# Nanobody mutations against bacterial Cu-Zn superoxide dismutase

Target, bacterial superoxide dismutase [Cu-Zn]: MKYALLAAFGLVLLGATAFADSKAEADIINGQGEKIGTATFMEEGKGVKIAISVSKLSPGQHGLHIHAVGKCEGPNFTSAGGHLNPEGKKHGLESPEGPHAGDLPNLSVGPDGNAKTEITTDRVTLGEGKNSLFQPDGTALVIHVAEDDQKADPIGNAGPRAACGVIKKK

Starting nanobody (numbered sequentially, like the target): EVQLLESGGGEVQPGGSLRLSCAASGFTFSDSDQHWYRQAPGKQREWVSTIFPKGRTIYAESVKGRFTISRDNAKNTLYLQMSSLRAEDTAVYYCARVIDPELGKDVWGQGTLVTVKP

In silico complex, binder last:
């Protein structure tokens, strides 16, 4: 029975695993280690849809990036390393020499300190490859204290890191 | 070598004011983001405020409206004007050059203690 199921579904599922949705999620913490929200990562076409729900942030625009190390050690989150940038590009969605694979649009935080939004990007993947969110050192989603100007290397003048979430395969 | 030295801490009554200073050397101060952080007893260091080279300022929600960050590029000096002080503002205050790890390492001052009496 087990071998017959493995033979029938193993071969078909290996062929059908191209349909399996990969998912990831991040518990987002502030510099004091308090959980302030979550992000989920789902396949969408050739890219990734990122659904973000966070609270307790200053109102306004915040730089938002995927970083190249899956470690979120407060208060500064320097443990998360730099932006995910396996192709060695410059920073910024508006830079002719960019963007980093990990560059994303700013996160808009409302007057109540909350943000709930969806962002799509085709520069990273939940699959395999150099732009994978599942690097050997992991990856993290990082929210900065200030707006990313989308131009200035290496971080768009986004300032210190306000929050961080390790991106974990689901 | 980058050096940062805080001063101006002390004891103050609730509702009082203090002005902190940070003398900077060893880098082009006018081109640098500058930050204040604080560490309350038994807690991790937390971000307080940032001033950018072009003069944009941002604040943690807990201090907005009470604290004002400023800079004097001619004196290579960062300031934090604190008013309407509360017991929860009691902390060691640090000025910092906090930069992305790709650019180098963070530099911190030794800190100056602010005590708001109960």
């Amino acid at each position: 029975m087990k071998y017959a199921l493995l033979a029938a579904f193993g071969l078909v599922l290996l062929g059908a695993t191209a349909f399996a949705d990969s998912k990831a999620e991040a518990d987002i913490i502030n510099g004091q280690g308090e959980k302030i929200g979550t992000a989920t990562f789902m396949e969408e076409g050739k890219g990734v849809k990122i659904a973000i729900s966070v609270s307790k942030l200053s109102p306004g625009q915040h730089g938002l990036h995927i970083h190249a190390v899956g470690k979120c050690e407060g208060p500064n989150f320097t443990s998360a390393g730099g932006h995910l940038n396996p192709e060695g590009k410059k920073h910024g969605l508006e830079s002719p020499e960019g963007p980093h694979a990990g560059d994303l649009p700013n996160l808009s935080v409302g007057p109540d300190g909350n943000a709930k939004t969806e962002i799509t990007t085709d520069r990273v993947t939940l699959g395999e490859g150099k732009n994978s969110l599942f690097q050997p050192d992991g990856t993290a989603l990082v929210i900065h204290v200030a707006e990313d100007d989308q131009k200035a290397d290496p971080i768009g003048n986004a300032g210190p890191r306000a929050a961080c979430g390790v991106i974990k395969k689901k | 070598e980058v050096q940062l030295l805080e001063s101006g801490g002390g004891e103050v009554q609730p509702g009082g004011s203090l002005r902190l200073s940070c003398a900077a050397s060893g880098f082009t101060f006018s081109d640098s983001d500058q930050h204040w952080y604080r560490q309350a007893p038994g807690k991790q260091r937390e971000w307080v405020s940032t001033i950018f080279p072009k003069g944009r300022t941002i604040y943690a929600e807990s201090v907005k409206g009470r604290f004002t960050i400023s800079r004097d590029n001619a004196k290579n000096t960062l300031y934090l004007q604190m008013s309407s002080l509360r017991a929860e503002d009691t902390a060691v205050y640090y000025c910092a050059r906090v930069i992305d790890p790709e650019l180098g390492k963070d530099v911190w001052g030794q800190g100056t203690l602010v005590t708001v009496k109960p």

None of these nanobodies was made or assayed, so every structure and binding outcome here is a prediction.

## Step 1: I to V at position 58

The binder's I58, in CDR2, rested against target V145 and A146. The valine variant was predicted to perform better against the target than the starting design. It became the template, the design on which further mutations were made.

V58 kept the contact with target A146 but no longer reached V145, while binder F52 gained a contact with target N157. Valine is one carbon smaller than isoleucine, and the trim may have let CDR2 settle more closely.

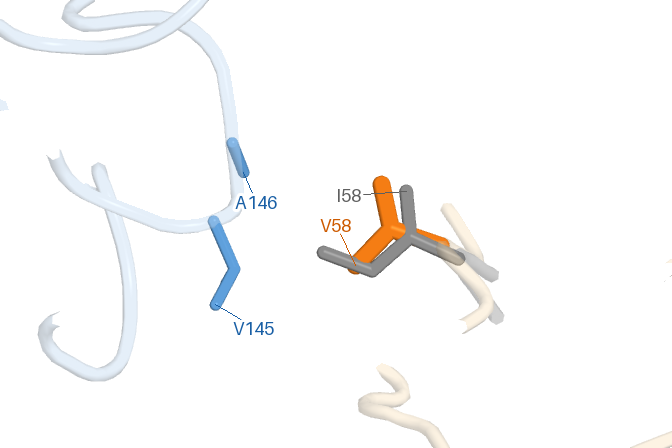
I to V at position 58, with the old side chain in gray, the new one in orange, and target V145 and A146 in blue. Throughout, dashed lines are the polar contacts of just the one model drawn; the text follows the consensus of the predictions, so the two can differ.

## Step 2: P to L at position 101

In CDR3, P101 lay against target T78, G81 and R161. The leucine variant's affinity was estimated to be lower than that of the template, which stayed unchanged.

L101 touched target P154 instead, and binder L103 lost its own contact with that residue. Binder Y37 gained a hydrogen bond to target N76, and binder D100 met target R161. These gains apparently did not make up for the packing that was lost.

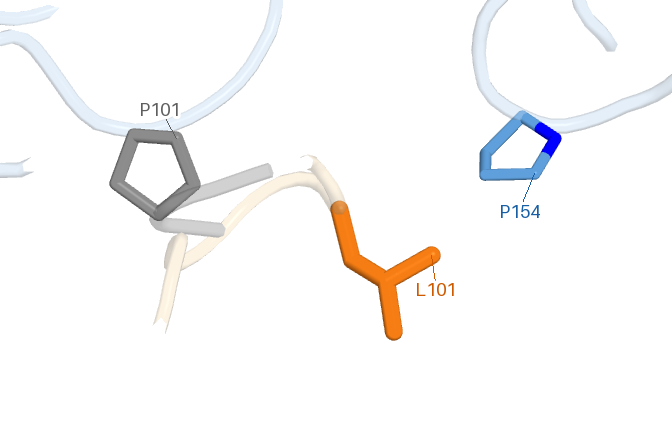
P to L at position 101 near target P154, with the old binder laid onto the new pose.

## Step 3: R to Y at position 56

R56, in CDR2, formed a hydrogen bond to the backbone of target N157. Relative to the template, tyrosine was predicted to be highly detrimental to binding, and it was not kept.

The variant could not be placed reliably on the target, so there were no new contacts to read. Arginine is long and flexible, with several hydrogen-bond donors at its tip, and a rigid ring probably could not reach the backbone in the same way.

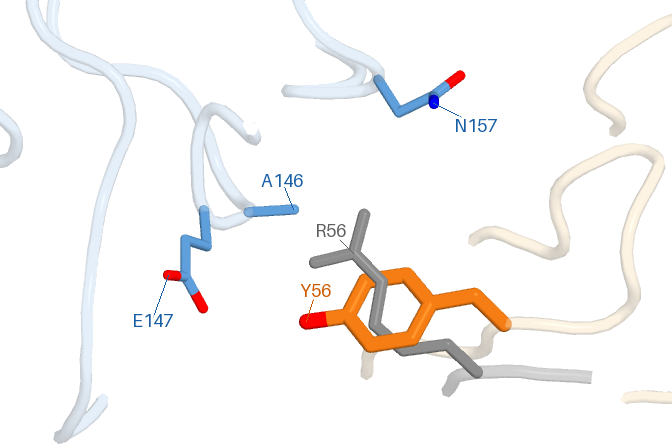
R to Y at position 56, with target A146, E147 and N157.

## Step 4: F to L at position 52

The ring of F52, also in CDR2, sat against target A146, N157 and G159. All told, the leucine variant was expected to bind far more weakly, and the template kept F52.

No dependable model of the complex emerged. Alanine and glycine leave the target's backbone exposed, and such a surface may suit a flat ring better than a branched side chain.

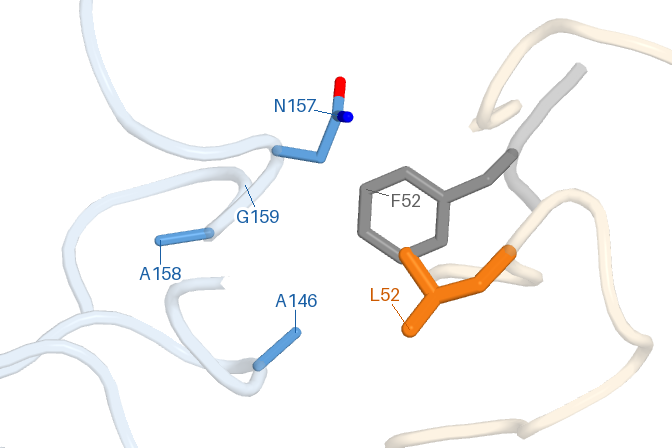
F to L at position 52, with target A146, N157, A158 and G159.

## Step 5: R to F at position 56

This mutation replaced the arginine that bonded to the backbone of target N157 with a nonpolar ring. It was notable for severely impairing predicted binding, and it was dropped.

As with tyrosine, the binding pose was uncertain. Phenylalanine's side chain cannot donate a hydrogen bond, and the two results suggested that aromatic bulk was no substitute for arginine's polar tip.

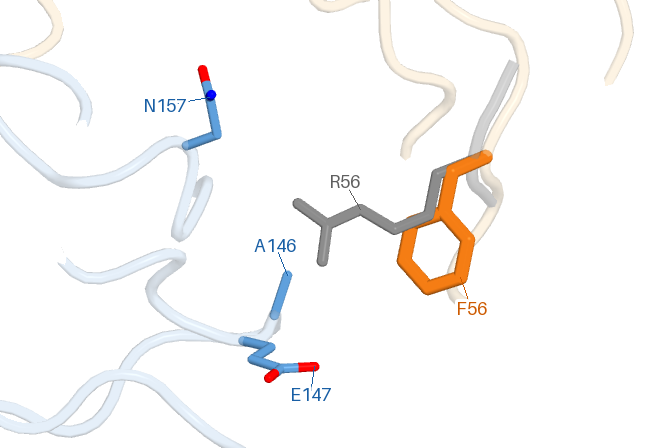
R to F at position 56, with target A146, E147 and N157.

## Step 6: I to T at position 99

I99, in CDR3, had no consistent contact with the target. The threonine variant was predicted to outperform the template and took its place.

T99 only grazed target T78 and P160. Further along the loop, binder E102 gained a hydrogen bond to the backbone of target H83 and a contact with target P154. The benefit may therefore have been indirect, with the smaller, more polar residue changing how CDR3 lay.

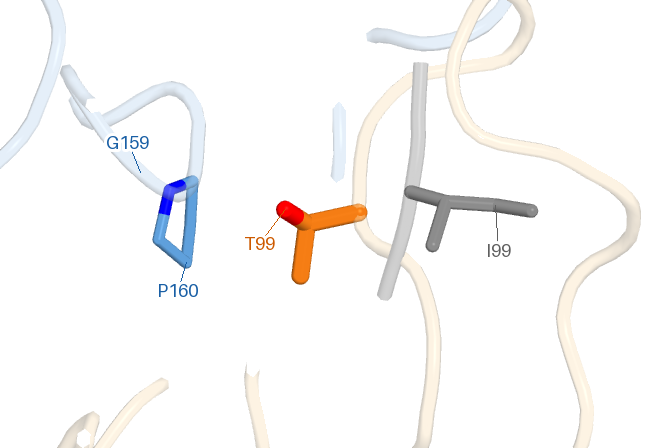
I to T at position 99, with target G159 and P160.

## Step 7: R to E at position 56, V to A at 58, E to D at 102 and L to F at 103

In CDR2, R56 bonded to the backbone of target N157, and V58 touched target A146. In CDR3, E102 met target G82 and P154 and bonded to the H83 backbone, while L103 lay against target P154 and I155. The combined variant's affinity was estimated to be far below the template's, and none of the mutations was kept.

There was no trustworthy pose, and the four effects could not be separated. The charge reversal at position 56 was a plausible contributor, given the earlier results there.

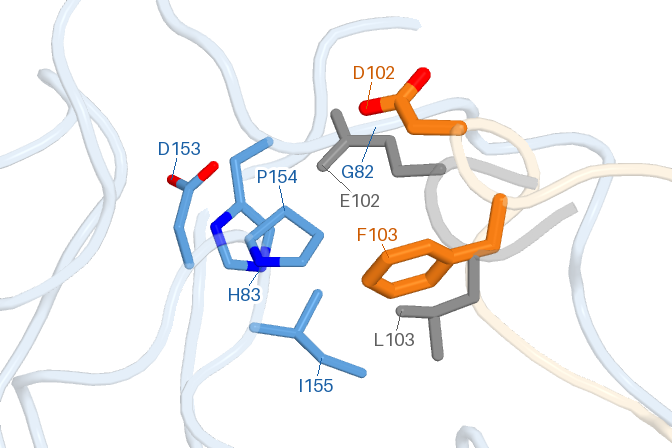
E to D at position 102 and L to F at position 103, with target G82, H83, D153, P154 and I155.

## Step 8: D to F at position 106

In the template, D106 of CDR3 only brushed target N76 and T78. Phenylalanine was predicted to be beneficial for binding and was carried forward.

F106 packed against target N76 and P160, and contacts shifted along the loop. Binder P101 left target T78 for P154 and I155, and binder E102 gained a backbone hydrogen bond to target R161. Binder D100 lost its contact with target I155 and its salt bridge to R161. Covering the target's nonpolar proline, together with this rearrangement, seemed to outweigh the lost charge pair.

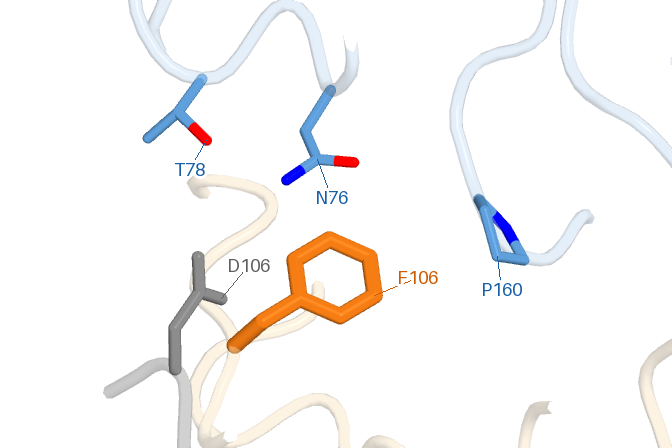
D to F at position 106, with target N76, T78 and P160.

## Step 9: F to T at position 52, R to Y at 56, G to H at 104 and F to L at 106

Binder F52 covered target A146, N157 and G159, and binder R56 bonded to the N157 backbone. In CDR3, G104 made a backbone hydrogen bond to target T78, and F106 touched target N76 and P160. Taken together, the mutations were predicted to weaken binding greatly, so the template stood.

The complex could not be modelled with confidence. Tyrosine at position 56 had been very damaging alone and may have been enough to explain this result, which said little about the other three mutations.

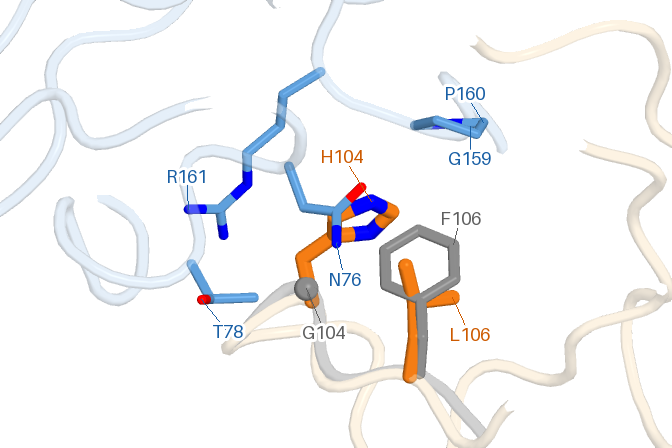
G to H at position 104 and F to L at position 106, with target N76, T78, G159, P160 and R161.

## Step 10: P to L at position 101

Binder P101 now rested on target P154 and I155. The mutation was worth a second look, because this time it hardly moved predicted binding. The template kept proline.

L101 touched only target P154. Unlike in step 2, proline had no contacts with target T78, G81 or R161 to lose, which may be why the same mutation cost less.

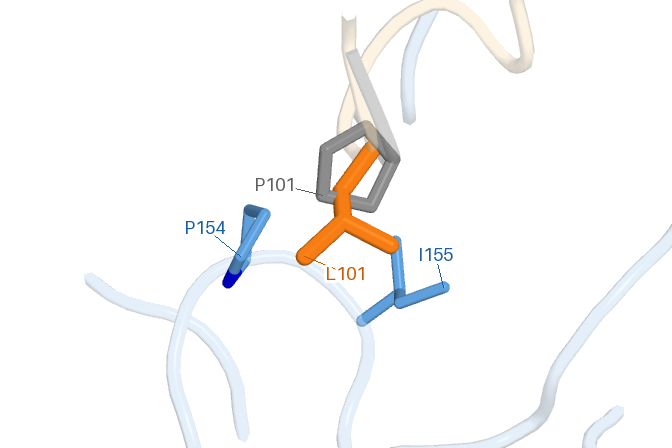
P to L at position 101, with target P154 and I155.

## Step 11: L to I at position 103

L103, in CDR3, touched target G81 and made a backbone hydrogen bond to target R161. In the predictions, the isoleucine variant performed on par with the template, and it was not adopted.

I103 preserved both interactions. The hydrogen bond did not involve the binder's side chain, and either isomer apparently supplied enough nonpolar surface for the packing.

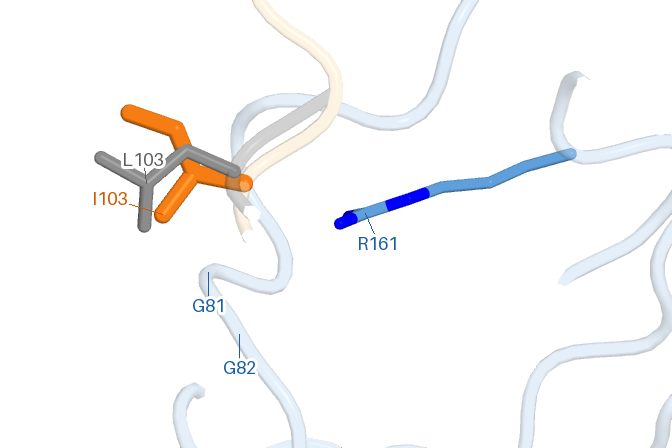
L to I at position 103, with target G81, G82 and R161.

## Step 12: G to L at position 104

G104, in CDR3, held target T78 through a backbone hydrogen bond. The leucine variant's estimated affinity was lower than the template's, and glycine stayed.

L104 packed against target N76, T78 and R161, but its backbone bond was gone. So were the backbone bonds from binder L103 to target R161 and from binder framework residues Q44 and R45 to target Q32. Fitting in the nonpolar side chain may have shifted the nanobody enough to disturb distant contacts.

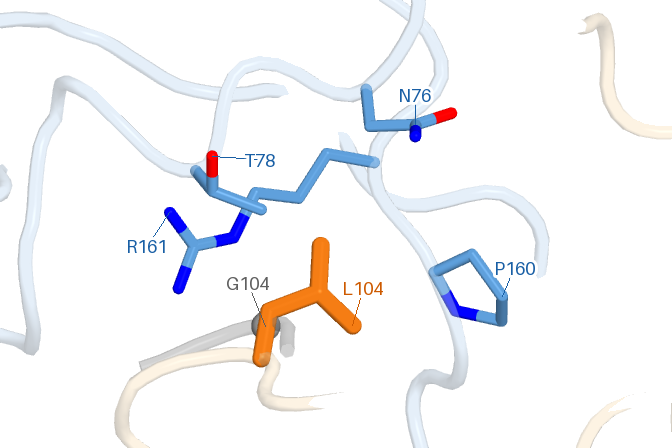
G to L at position 104, with target N76, T78, P160 and R161.

## Step 13: F to M at position 106

Binder F106 lay against target N76 and P160. Methionine was predicted to be roughly neutral for binding, and the template was unchanged.

M106 retained only the contact with target P160, and binder G104 lost its backbone bond to target T78. This suggested that nonpolar cover for P160 was the main job of position 106, and that it did not require a ring.

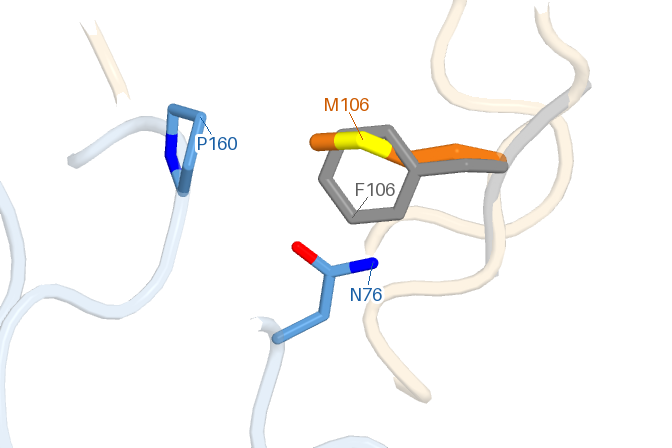
F to M at position 106, with target N76 and P160.

## Step 14: F to L at position 52

The mutation from step 4 recurred on the newer template, where F52 still touched target A146, N157 and G159. Overall, the variant was modelled as binding more weakly and was set aside.

This time there was a pose, in which L52 only skimmed target A146 and N157. Binder R56 gained a hydrogen bond to the backbone of target E147, but that apparently could not replace the ring's broad contact.

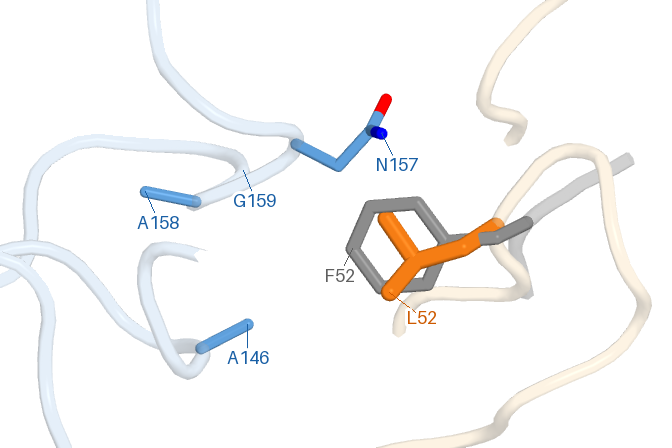
F to L at position 52, with target A146, N157, A158 and G159.

## Step 15: F to Q at position 52

Glutamine put a polar amide in place of the ring that covered target A146, N157 and G159. The mutation was instructive because it sharply impaired predicted binding, and it was not kept.

Q52 formed a hydrogen bond to the backbone of target N157, but the ring's packing was gone, and binder V58 lost its contact with target A146. A hydrogen bond seemed a poor trade for close packing on this patch.

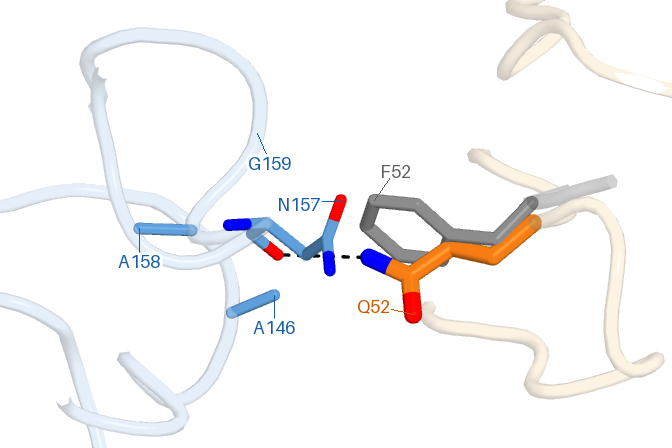
F to Q at position 52, with target A146, N157, A158 and G159.

## Step 16: G to N at position 104

Binder G104 met the target through its backbone bond to T78. The asparagine variant was computed to perform about as well as the template, which kept glycine.

N104 preserved that bond, added one to the backbone of target N76 and touched target R161. Binder E61 gained packing against target S58, but both it and binder Y59 lost their backbone bonds to that residue. Binder L103 also lost its bond to target R161, so gains and losses may have cancelled. Because leucine had broken that last bond too, its poorer result probably had other causes.

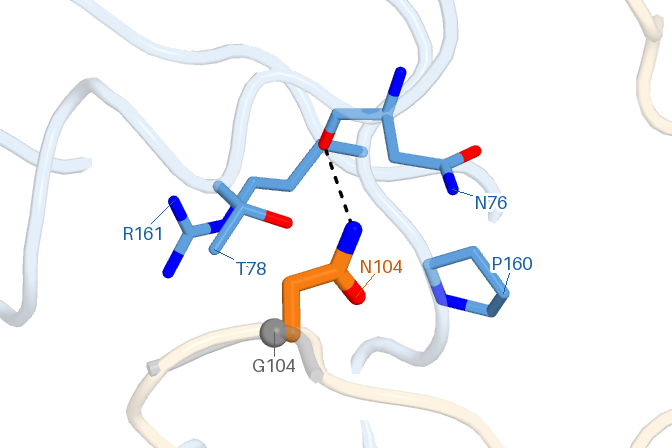
G to N at position 104, with target N76, T78, P160 and R161.

## Step 17: F to T at position 52

Threonine, one of the mutations in step 9, now singly replaced the ring lying on target A146, N157 and G159. The variant's affinity was estimated to be much lower than the template's, and F52 remained.

T52 made no lasting contact with the target, and binder Y59 and E61 lost their backbone bonds to target S58. Threonine was probably too short to fill the ring's space.

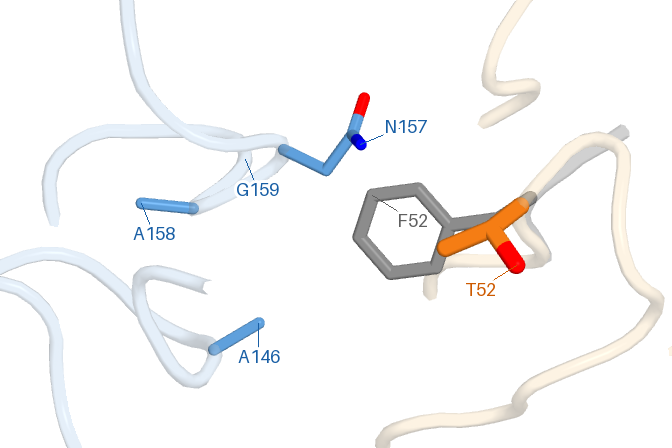
F to T at position 52, with target A146, N157, A158 and G159.

## Step 18: F to L at position 29, D to E at 33, V to T at 98 and P to L at 101

F29 and D33 in CDR1 and V98 in CDR3 had no stable target contacts, while binder P101 rested on target P154 and I155. Relative to the template, the set was predicted to be beneficial for binding, and all four mutations were kept.

L29 and T98 still made no steady contact, E33 lightly touched target G159 and P160, and L101 packed against both target P154 and I155. In the framework, Q44 gained packing with target Q32 and E61 with target P59, while binder Y59 lost its backbone bond to target S58. No single mutation could be credited. Leucine at position 101 had been neutral alone on this template, and the contacts did not clearly explain the gain.

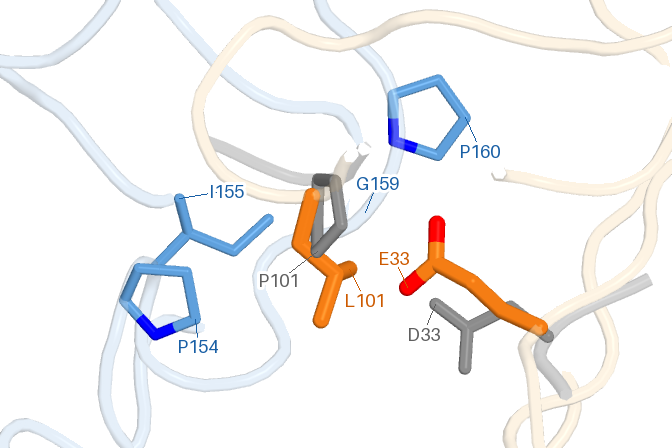
P to L at position 101 and D to E at position 33, with target P154, I155, G159 and P160.

## The final design

The step 18 variant was the best overall, with predicted binding far better than that of the starting design. It carried V58, T99 and F106 from single mutations, along with L29, E33, T98 and L101.

Final nanobody: EVQLLESGGGEVQPGGSLRLSCAASGFTLSDSEQHWYRQAPGKQREWVSTIFPKGRTVYAESVKGRFTISRDNAKNTLYLQMSSLRAEDTAVYYCARTTDLELGKFVWGQGTLVTVKP

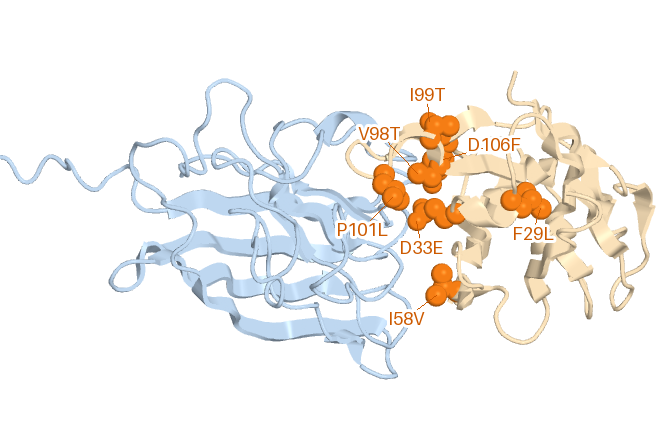
The whole final complex, with the target in pale blue, the binder in pale orange and the side chains that differ from the start as orange spheres.

## What this target wants from a binder

In CDR2, the predictions favored phenylalanine at position 52 to cover target A146, N157 and G159, and arginine at 56 to bond to the N157 backbone. Valine was preferred to isoleucine at 58, beside target A146.

In CDR3, they favored a large nonpolar side chain at 106, either phenylalanine or methionine, against target P160, and threonine over isoleucine at 99. Leucine or isoleucine suited 103, and proline or leucine suited 101 once that position faced target P154 and I155. Binder positions 102 to 104 supplied backbone hydrogen bonds to target R161 and T78.

Several unmutated binder residues completed the modelled interface, although their preferences went untested. H35 and W47 lay on target P160, with W47 also on V145, while Q44 and R45 bonded to target Q32 and E61 met target S58 and P59.

The predictions argued against smaller or polar replacements at binder position 52, aromatic rings at 56 and leucine at 104. New local contacts were often offset by losses elsewhere, and the favored designs all kept F52 and R56 in place on the target.